# Nanobody edits against TsaE

The target is the tRNA threonylcarbamoyladenosine biosynthesis protein TsaE from Verrucomicrobiota.

Target sequence: MKKILTSEKETREFGAEIAGDLRPGDVLGLMGQLGAGKTHFTQGIVAALGSETAVTSPTFTLVNEYHDGRLPVFHFDFYRMDSPDEVVKIGWDEFLDEPGVVIVEWADKFPELLPDHTTWWKFSMAEDESRVLES

Starting nanobody, numbered sequentially along the chain: QVQLVESGGGLVQPGGSLRLSCVASGFTLSNFQINWFRQAPGKEREFVAGVLFPFDLMYYADSVKGRFTVSRDDAKNTVYLQMNSLKPEDTGVYYCKRNRNRPGPDLWGQGTQVTVSS

Here is the predicted structure of the unmutated complex.
């Protein structure tokens, strides 16, 4: 699937559309350059699940948890992690076993950690500066 | 019958080359992530290299970058690991792995032995 998005609002709206199909145990792996819309996509998902919590990047917290929607969301960012072992030490396997949705920004930093049922999304910028989202 | 089968291992001199094959049966590789791991005697399995098929993204452990290359042949349902400039520390059993699928465990091959010694 390929989607062309021309604004942050469109990126959040597409995240909301994807959220309608999410089920417990789903994993989303987000990859692509800084500023290409990964966190906005996540904002759209979390809001569409019914959470009123503001979504921020978990760059420094390592994982942010959103429990106030119809599904728990466990939001990871691998950007500042130095090794797969650091991810495992914060309970990665336990989060994968929880009934909820795992969303990982910069997932391509440690692709070996993500399960086969992961839906991968690649964020990029087209020549006309629109955002391209591929899965 | 879902399985992965590795082949191509052997004894080789330092500086030599080997090409490993990982053949999938019972499923098509094109929607999966396939990783190579290795295990030296007395050590834990370690990641070596992999491919994320949907985006043709190949990735490597730092210890093998520039020496090892992953490739694929979709018609043969096979992933290859080309190992060049082999060192004694590359010795071990090499496994290919399809990552965990929900529900159920990861799928591992039986492994193929690589021995690098003078």
């Amino acid at each position: 699937m390929k989607k062309i998005l021309t604004s942050e609002k469109e990126t959040r709206e597409f995240g909301a559309e994807i959220a309608g199909d999410l089920r417990p145990g789903d994993v989303l792996g987000l990859m692509g350059q800084l500023g290409a819309g990964k966190t906005h996509f996540t904002q759209g998902i979390v809001a569409a699940l019914g959470s009123e919590t503001a979504v921020t990047s978990p760059t420094f917290t390592l994982v942010n948890e959103y429990h106030d929607g119809r599904l728990p969301v466990f939001h990871f960012d691998f950007y500042r992690m130095d090794s797969p072992d650091e991810v495992v030490k914060i309970g990665w396997d336990e989060f994968l076993d929880e009934p909820g949705v795992v969303i990982v920004e910069w997932a391509d930093k440690f692709p070996e950690l993500l399960p086969d049922h992961t839906t991968w999304w690649k964020f990029s910028m087209a020549e006309d500066e629109s955002r391209v989202l591929e899965s | 019958q879902v399985q992965l089968v590795e082949s191509g291992g052997g004894l080789v001199q330092p500086g030599g080359s080997l090409r490993l094959s990982c053949v999938a049966s019972g499923f098509t590789l094109s929607n999966f992530q396939i990783n190579w791991f290795r295990q030296a005697p007395g050590k834990e399995r370690e990641f070596v290299a992999g491919v994320l098929f949907p985006f043709d993204l190949m990735y490597y452990a730092d210890s093998v970058k520039g020496r090892f290359t992953v490739s694929r042949d979709d018609a043969k349902n096979t992933v290859y690991l080309q190992m060049n400039s082999l060192k004694p520390e590359d010795t071990g059993v090499y496994y290919c792995k399809r990552n965990r699928n929900r529900p159920g465990p990861d799928l591992w091959g039986q492994g193929t032995q690589v021995t690098v010694s003078s």

All structures and changes in binding described here are predictions, not measurements.

## P54Q

What happens when glutamine replaces proline in the binder's CDR2? The result is a predicted gain, and this mutant becomes the baseline. P54 has no steady contact, whereas Q54 grazes target W120 and S135, and binder F55 loses its contact with S135. Such light contacts explain little, so freeing the backbone from proline's ring may matter more.

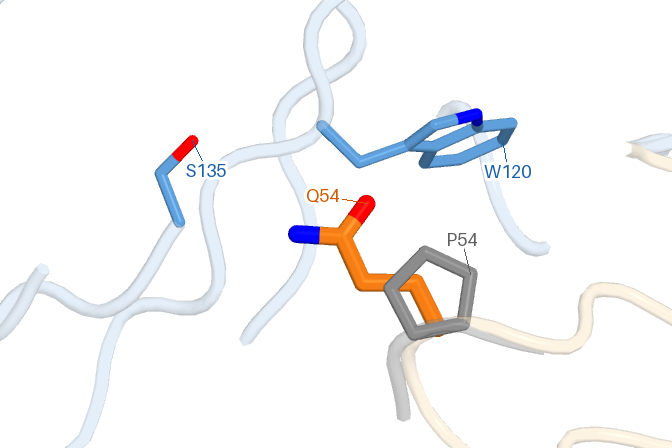
P54Q near target W120 and S135, with the old side chain gray, the new one orange and target residues blue. Throughout, dashed lines are the polar contacts of just the one model drawn; some don't hold up in repeat predictions, and the text doesn't count them.

## F55S

Can serine stand in for the neighboring phenylalanine in CDR2? The mutant is far inferior by the score. F55 lies against target M31, W120, K122 and E134, while the serine version cannot be placed reliably on the target. A small hydroxyl side chain probably leaves this broad patch uncovered.

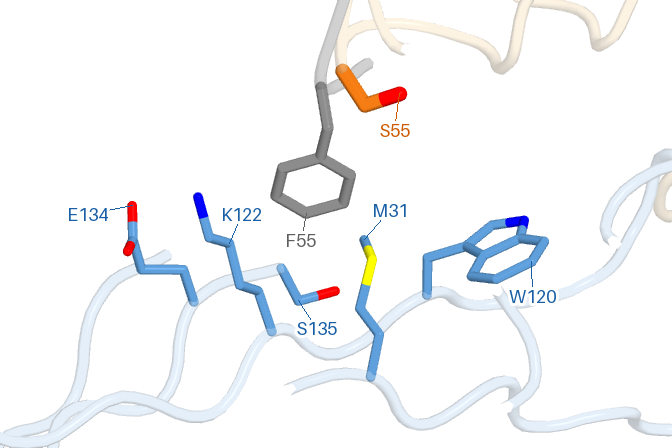
F55S overlaid on the baseline's pose, with target M31, W120, K122, E134 and S135.

## L52W

How does tryptophan fare at CDR2 position 52? It brings a large predicted loss. L52 rests on target W120, but with W52 no dependable binding arrangement emerges. The double ring may be too bulky for the space leucine fills.

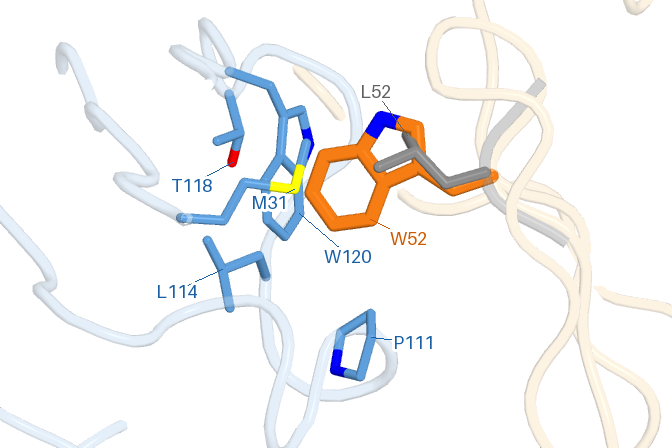
L52W overlaid on the baseline's pose, near target M31, P111 and W120.

## Q54Y

What does an aromatic ring do at binder position 54? The outcome is a predicted loss. Tyrosine packs against target S135, where glutamine only brushes S135 and W120. Closer contact is not enough here, perhaps because a flexible polar side chain suits this spot better than a rigid ring.

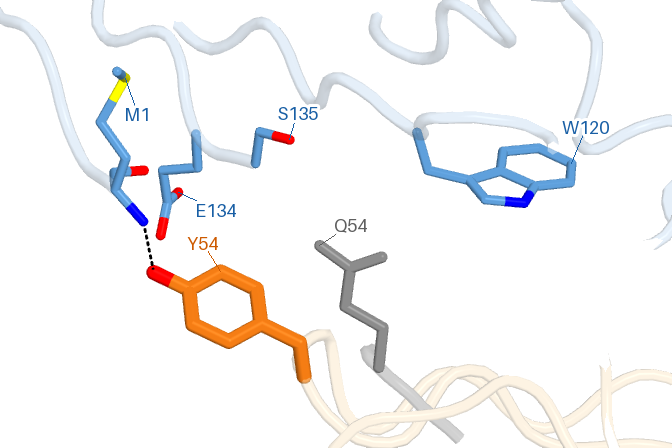
Q54Y beside target W120, E134 and S135.

## N99Y

What follows when tyrosine replaces asparagine in CDR3? A large loss is predicted. N99 hydrogen-bonds to the backbone of target L114 and sits against P115 and D116; the mutant's placement is uncertain. A compact amide can pair with a backbone at close range, which the much longer tyrosine probably cannot do here.

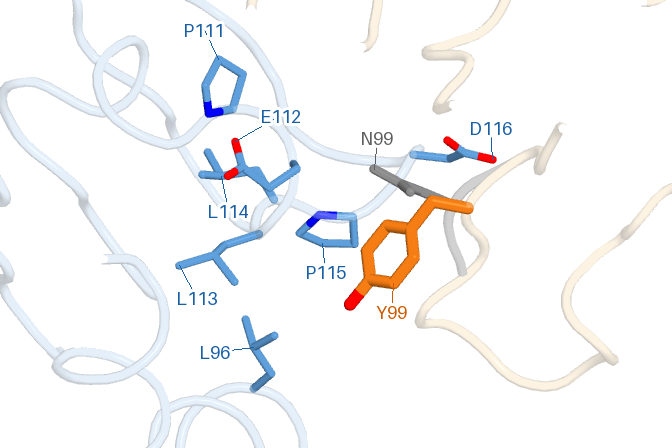
N99Y near target E112, L114, P115 and D116.

## L52I

Does swapping leucine for its isomer matter in CDR2? It does: the mutant is inferior by the score. Both side chains contact target W120, so the contacts do not explain the difference. Together with L52W, this suggests that the position is sensitive to shape as well as size.

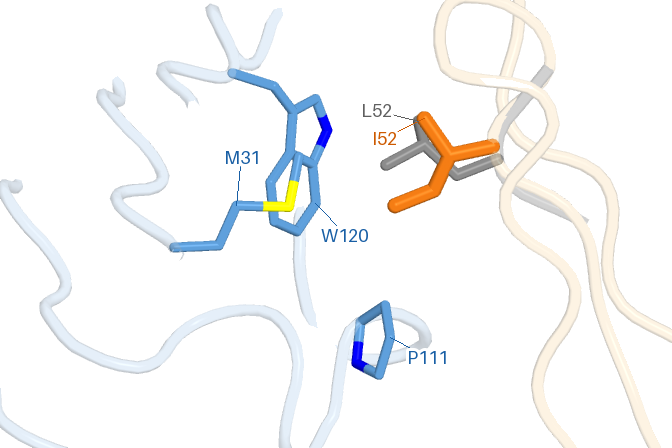
L52I among target M31, P111 and W120.

## L57Y

What comes of tyrosine at CDR2 position 57? It yields a predicted gain and joins the baseline. L57 only skims target D108, while Y57 settles against both D108 and M31. The ring likely extends the surface covered by binder F55, which also meets M31, and its hydroxyl can take part in hydrogen bonds.

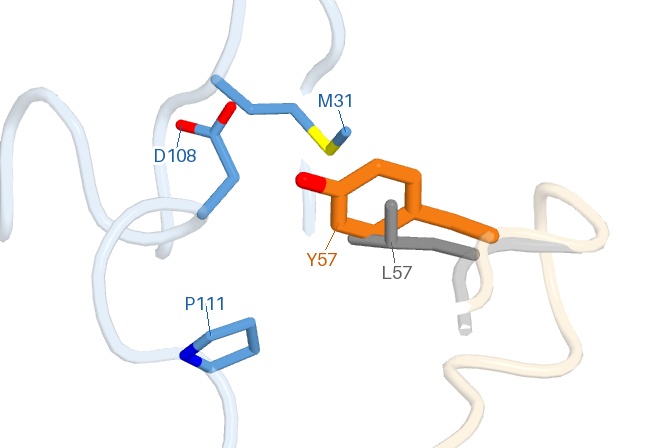
L57Y with target M31, D108 and P111.

## F32Y/N101T

How do these edits in CDR1 and CDR3 fare together? The pair is superior by the score, and both carry forward. Y32 keeps phenylalanine's contact with target D116. T101 packs against D116, where asparagine only grazes D116 and H117, and the backbone of binder Q33 gains a hydrogen bond to D116. A closer fit around this aspartate may help, but neither edit can be credited alone.

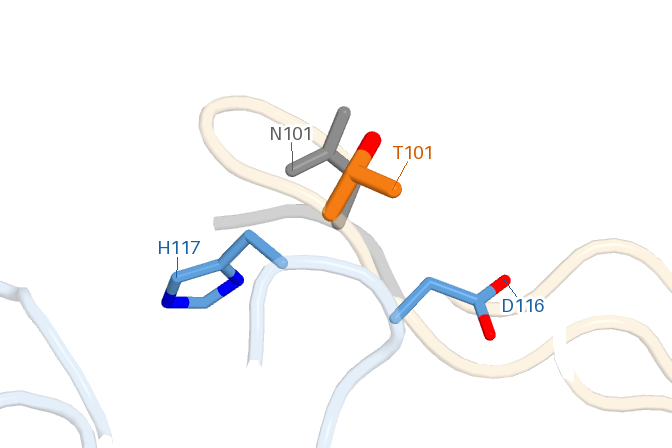
N101T beside target D116 and H117.

## G104R

What is the effect of arginine in place of a CDR3 glycine? The effect is a predicted loss. Neither residue makes steady contact with the target, but binder T101 loses its packing on target D116. The cost may be indirect, since glycine allows loop shapes that other residues resist.

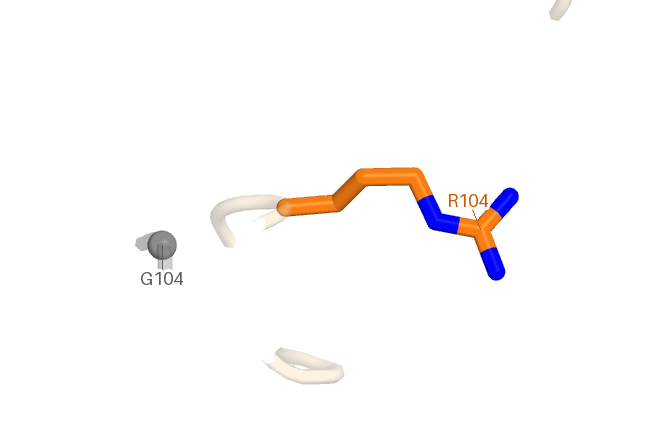
G104R, with no target residue close enough to be drawn.

## T101S/P103T

What if two CDR3 positions take small hydroxyl side chains? A gain is predicted, and this mutant is the new baseline. S101 only brushes target D116 and H117, giving up threonine's packing on D116, and position 103 makes no steady contact before or after.

Binder R102 gains a backbone hydrogen bond to target H117 but also approaches the like-charged target R23, while binder Q33 loses its bond to D116. These mixed changes give no clear explanation, and the two edits cannot be separated.

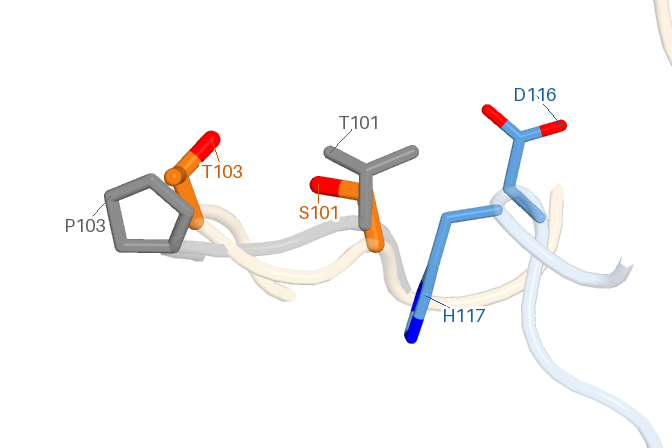
T101S/P103T near target D116 and H117.

## F55I/R102Y

What results from isoleucine in CDR2 combined with tyrosine in CDR3? The combination is far inferior by the score. I55 retains only target M31, losing W120, K122 and E134, and binder Y57 loses its contacts with target M31 and the D108 backbone, although binder Q33 regains its bond to target D116.

Y102 trades arginine's salt bridge with target D26 for a hydrogen bond, drops the bond to P24, keeps H117 and adds G25. Given F55S, the missing phenylalanine is the likelier cause, though this mutant does not isolate it.

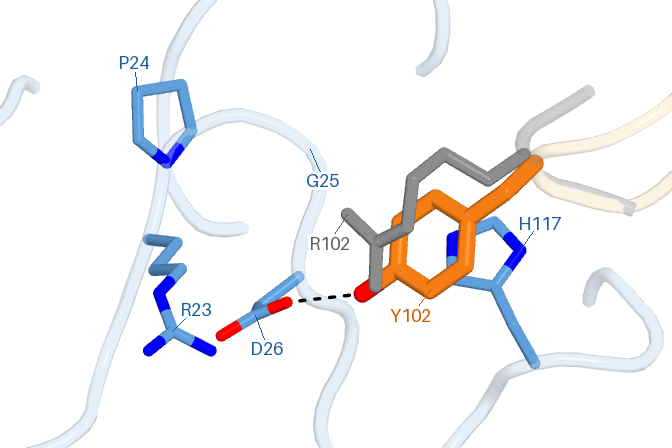
R102Y with target R23, P24, G25, D26 and H117.

## Y32K

How does a positive charge fare at CDR1 position 32? Lysine gives a predicted gain and is kept in the baseline. Tyrosine simply packs against target D116, whereas K32 forms a salt bridge with it. Binder R98 also gains packing on D116, while binder R100 loses contact with target P115. Matching the aspartate's negative charge is the likely benefit.

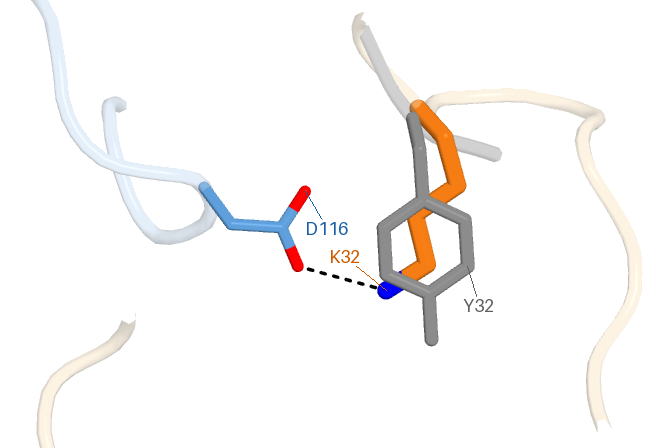
Y32K beside target D116.

## R100Q

Does removing the charge at CDR3 position 100 make a difference? Predicted binding is essentially unchanged, so the baseline keeps arginine. Glutamine gives up the salt bridge with target D97 and the packing on L96, but preserves the backbone-to-backbone hydrogen bond with D116. The side-chain contacts apparently add little overall.

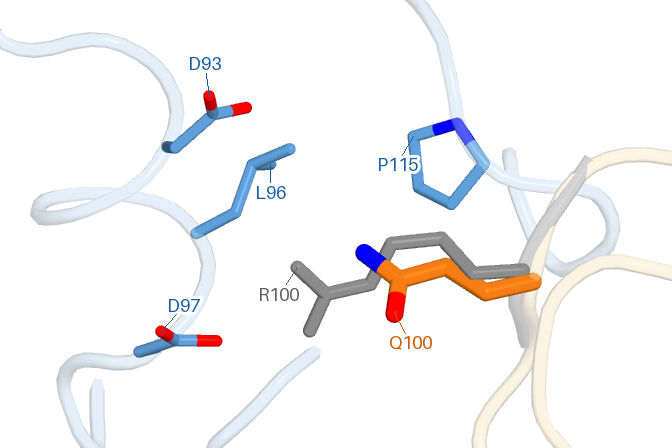
R100Q near target D93, L96, D97 and P115.

## R102F

What happens with phenylalanine at CDR3 position 102? The mutant is level with the baseline by the score and is not adopted. F102 loses the salt bridge with target D26 and escapes the like charge of R23. It lies against target G25 and H117, and its backbone still bonds to H117. The lost attraction and the relieved repulsion may roughly cancel.

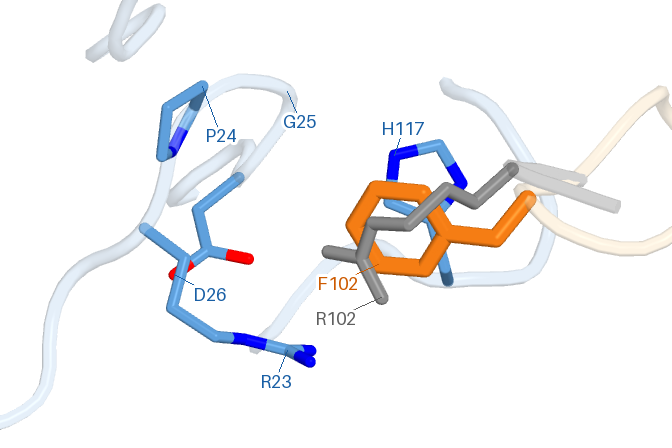
R102F with target R23, G25, D26 and H117.

## N35V/R100I

How do branched hydrophobic residues fare at these CDR1 and CDR3 sites? Together they produce a large predicted loss. V35 contacts target E112, as asparagine does. I100 exchanges target L96 and D97 for P115 and keeps its backbone bond with D116. Binder Q33 gains packing on target P111, while binder R102 loses its backbone bond to target H117.

R100Q suggests that losing the salt bridge is not a sufficient explanation. Valine may be a poor neighbor for the charged E112, or isoleucine may distort CDR3, but neither is tested alone.

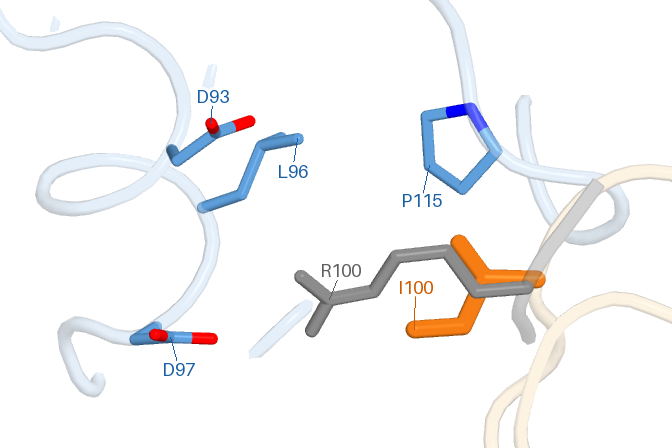
R100I near target D93, L96, D97 and P115.

## R102N

What does a small, neutral amide do at binder position 102? It makes no appreciable predicted difference, and the baseline stands. N102 loses both the salt bridge with target D26 and the proximity to R23, yet keeps the packing and backbone bond with H117. Binder S101 also gains packing on H117. As with R102F, arginine's charge appears dispensable.

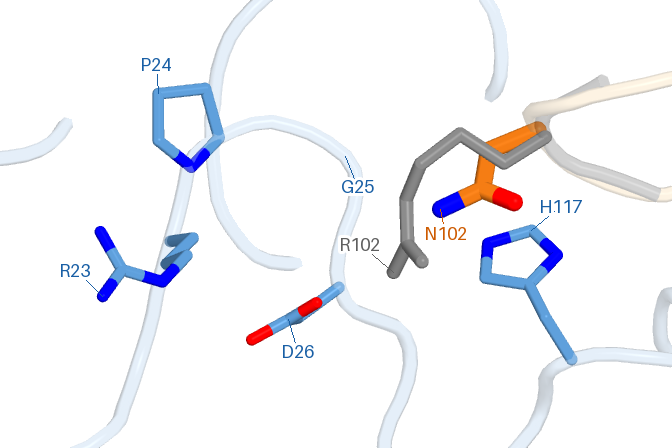
R102N with target R23, D26 and H117.

## What the predictions favor

The best design is the baseline reached with Y32K. It carries F32K/P54Q/L57Y/N101S/P103T relative to the start and shows a large predicted gain, with a confidently modelled interface.

Final sequence: QVQLVESGGGLVQPGGSLRLSCVASGFTLSNKQINWFRQAPGKEREFVAGVLFQFDYMYYADSVKGRFTVSRDDAKNTVYLQMNSLKPEDTGVYYCKRNRSRTGPDLWGQGTQVTVSS

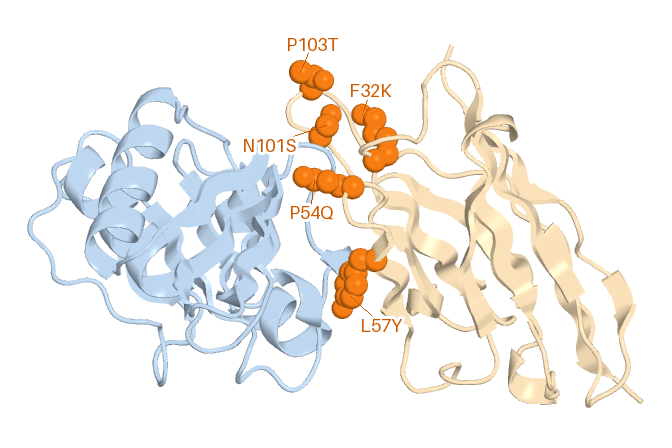
The final complex, with the target pale blue, the binder pale orange and side chains that differ from the start as orange spheres.

On the target surface around M31 and W120, the predictions favor well-fitted hydrophobic and aromatic side chains from CDR2: leucine at 52, phenylalanine at 55 and tyrosine at 57, which also hydrogen-bonds to the backbone of target D108. Glutamine is preferred at 54.

Along the target stretch from P111 to H117, they favor polar partners. Binder K32 and R98 pair their positive charges with target D116, while the amides of binder Q33 and N99 bond to the target backbone. Binder positions 100 and 102 tolerate some neutral replacements, and in those mutants their backbone bonds to target D116 and H117 persist. Binder S101 and T103 are supported only as a pair.

The predictions argue against shrinking binder F55, putting tryptophan or isoleucine at 52, putting tyrosine at 54 or 99, replacing G104 with arginine, and combining N35V with R100I.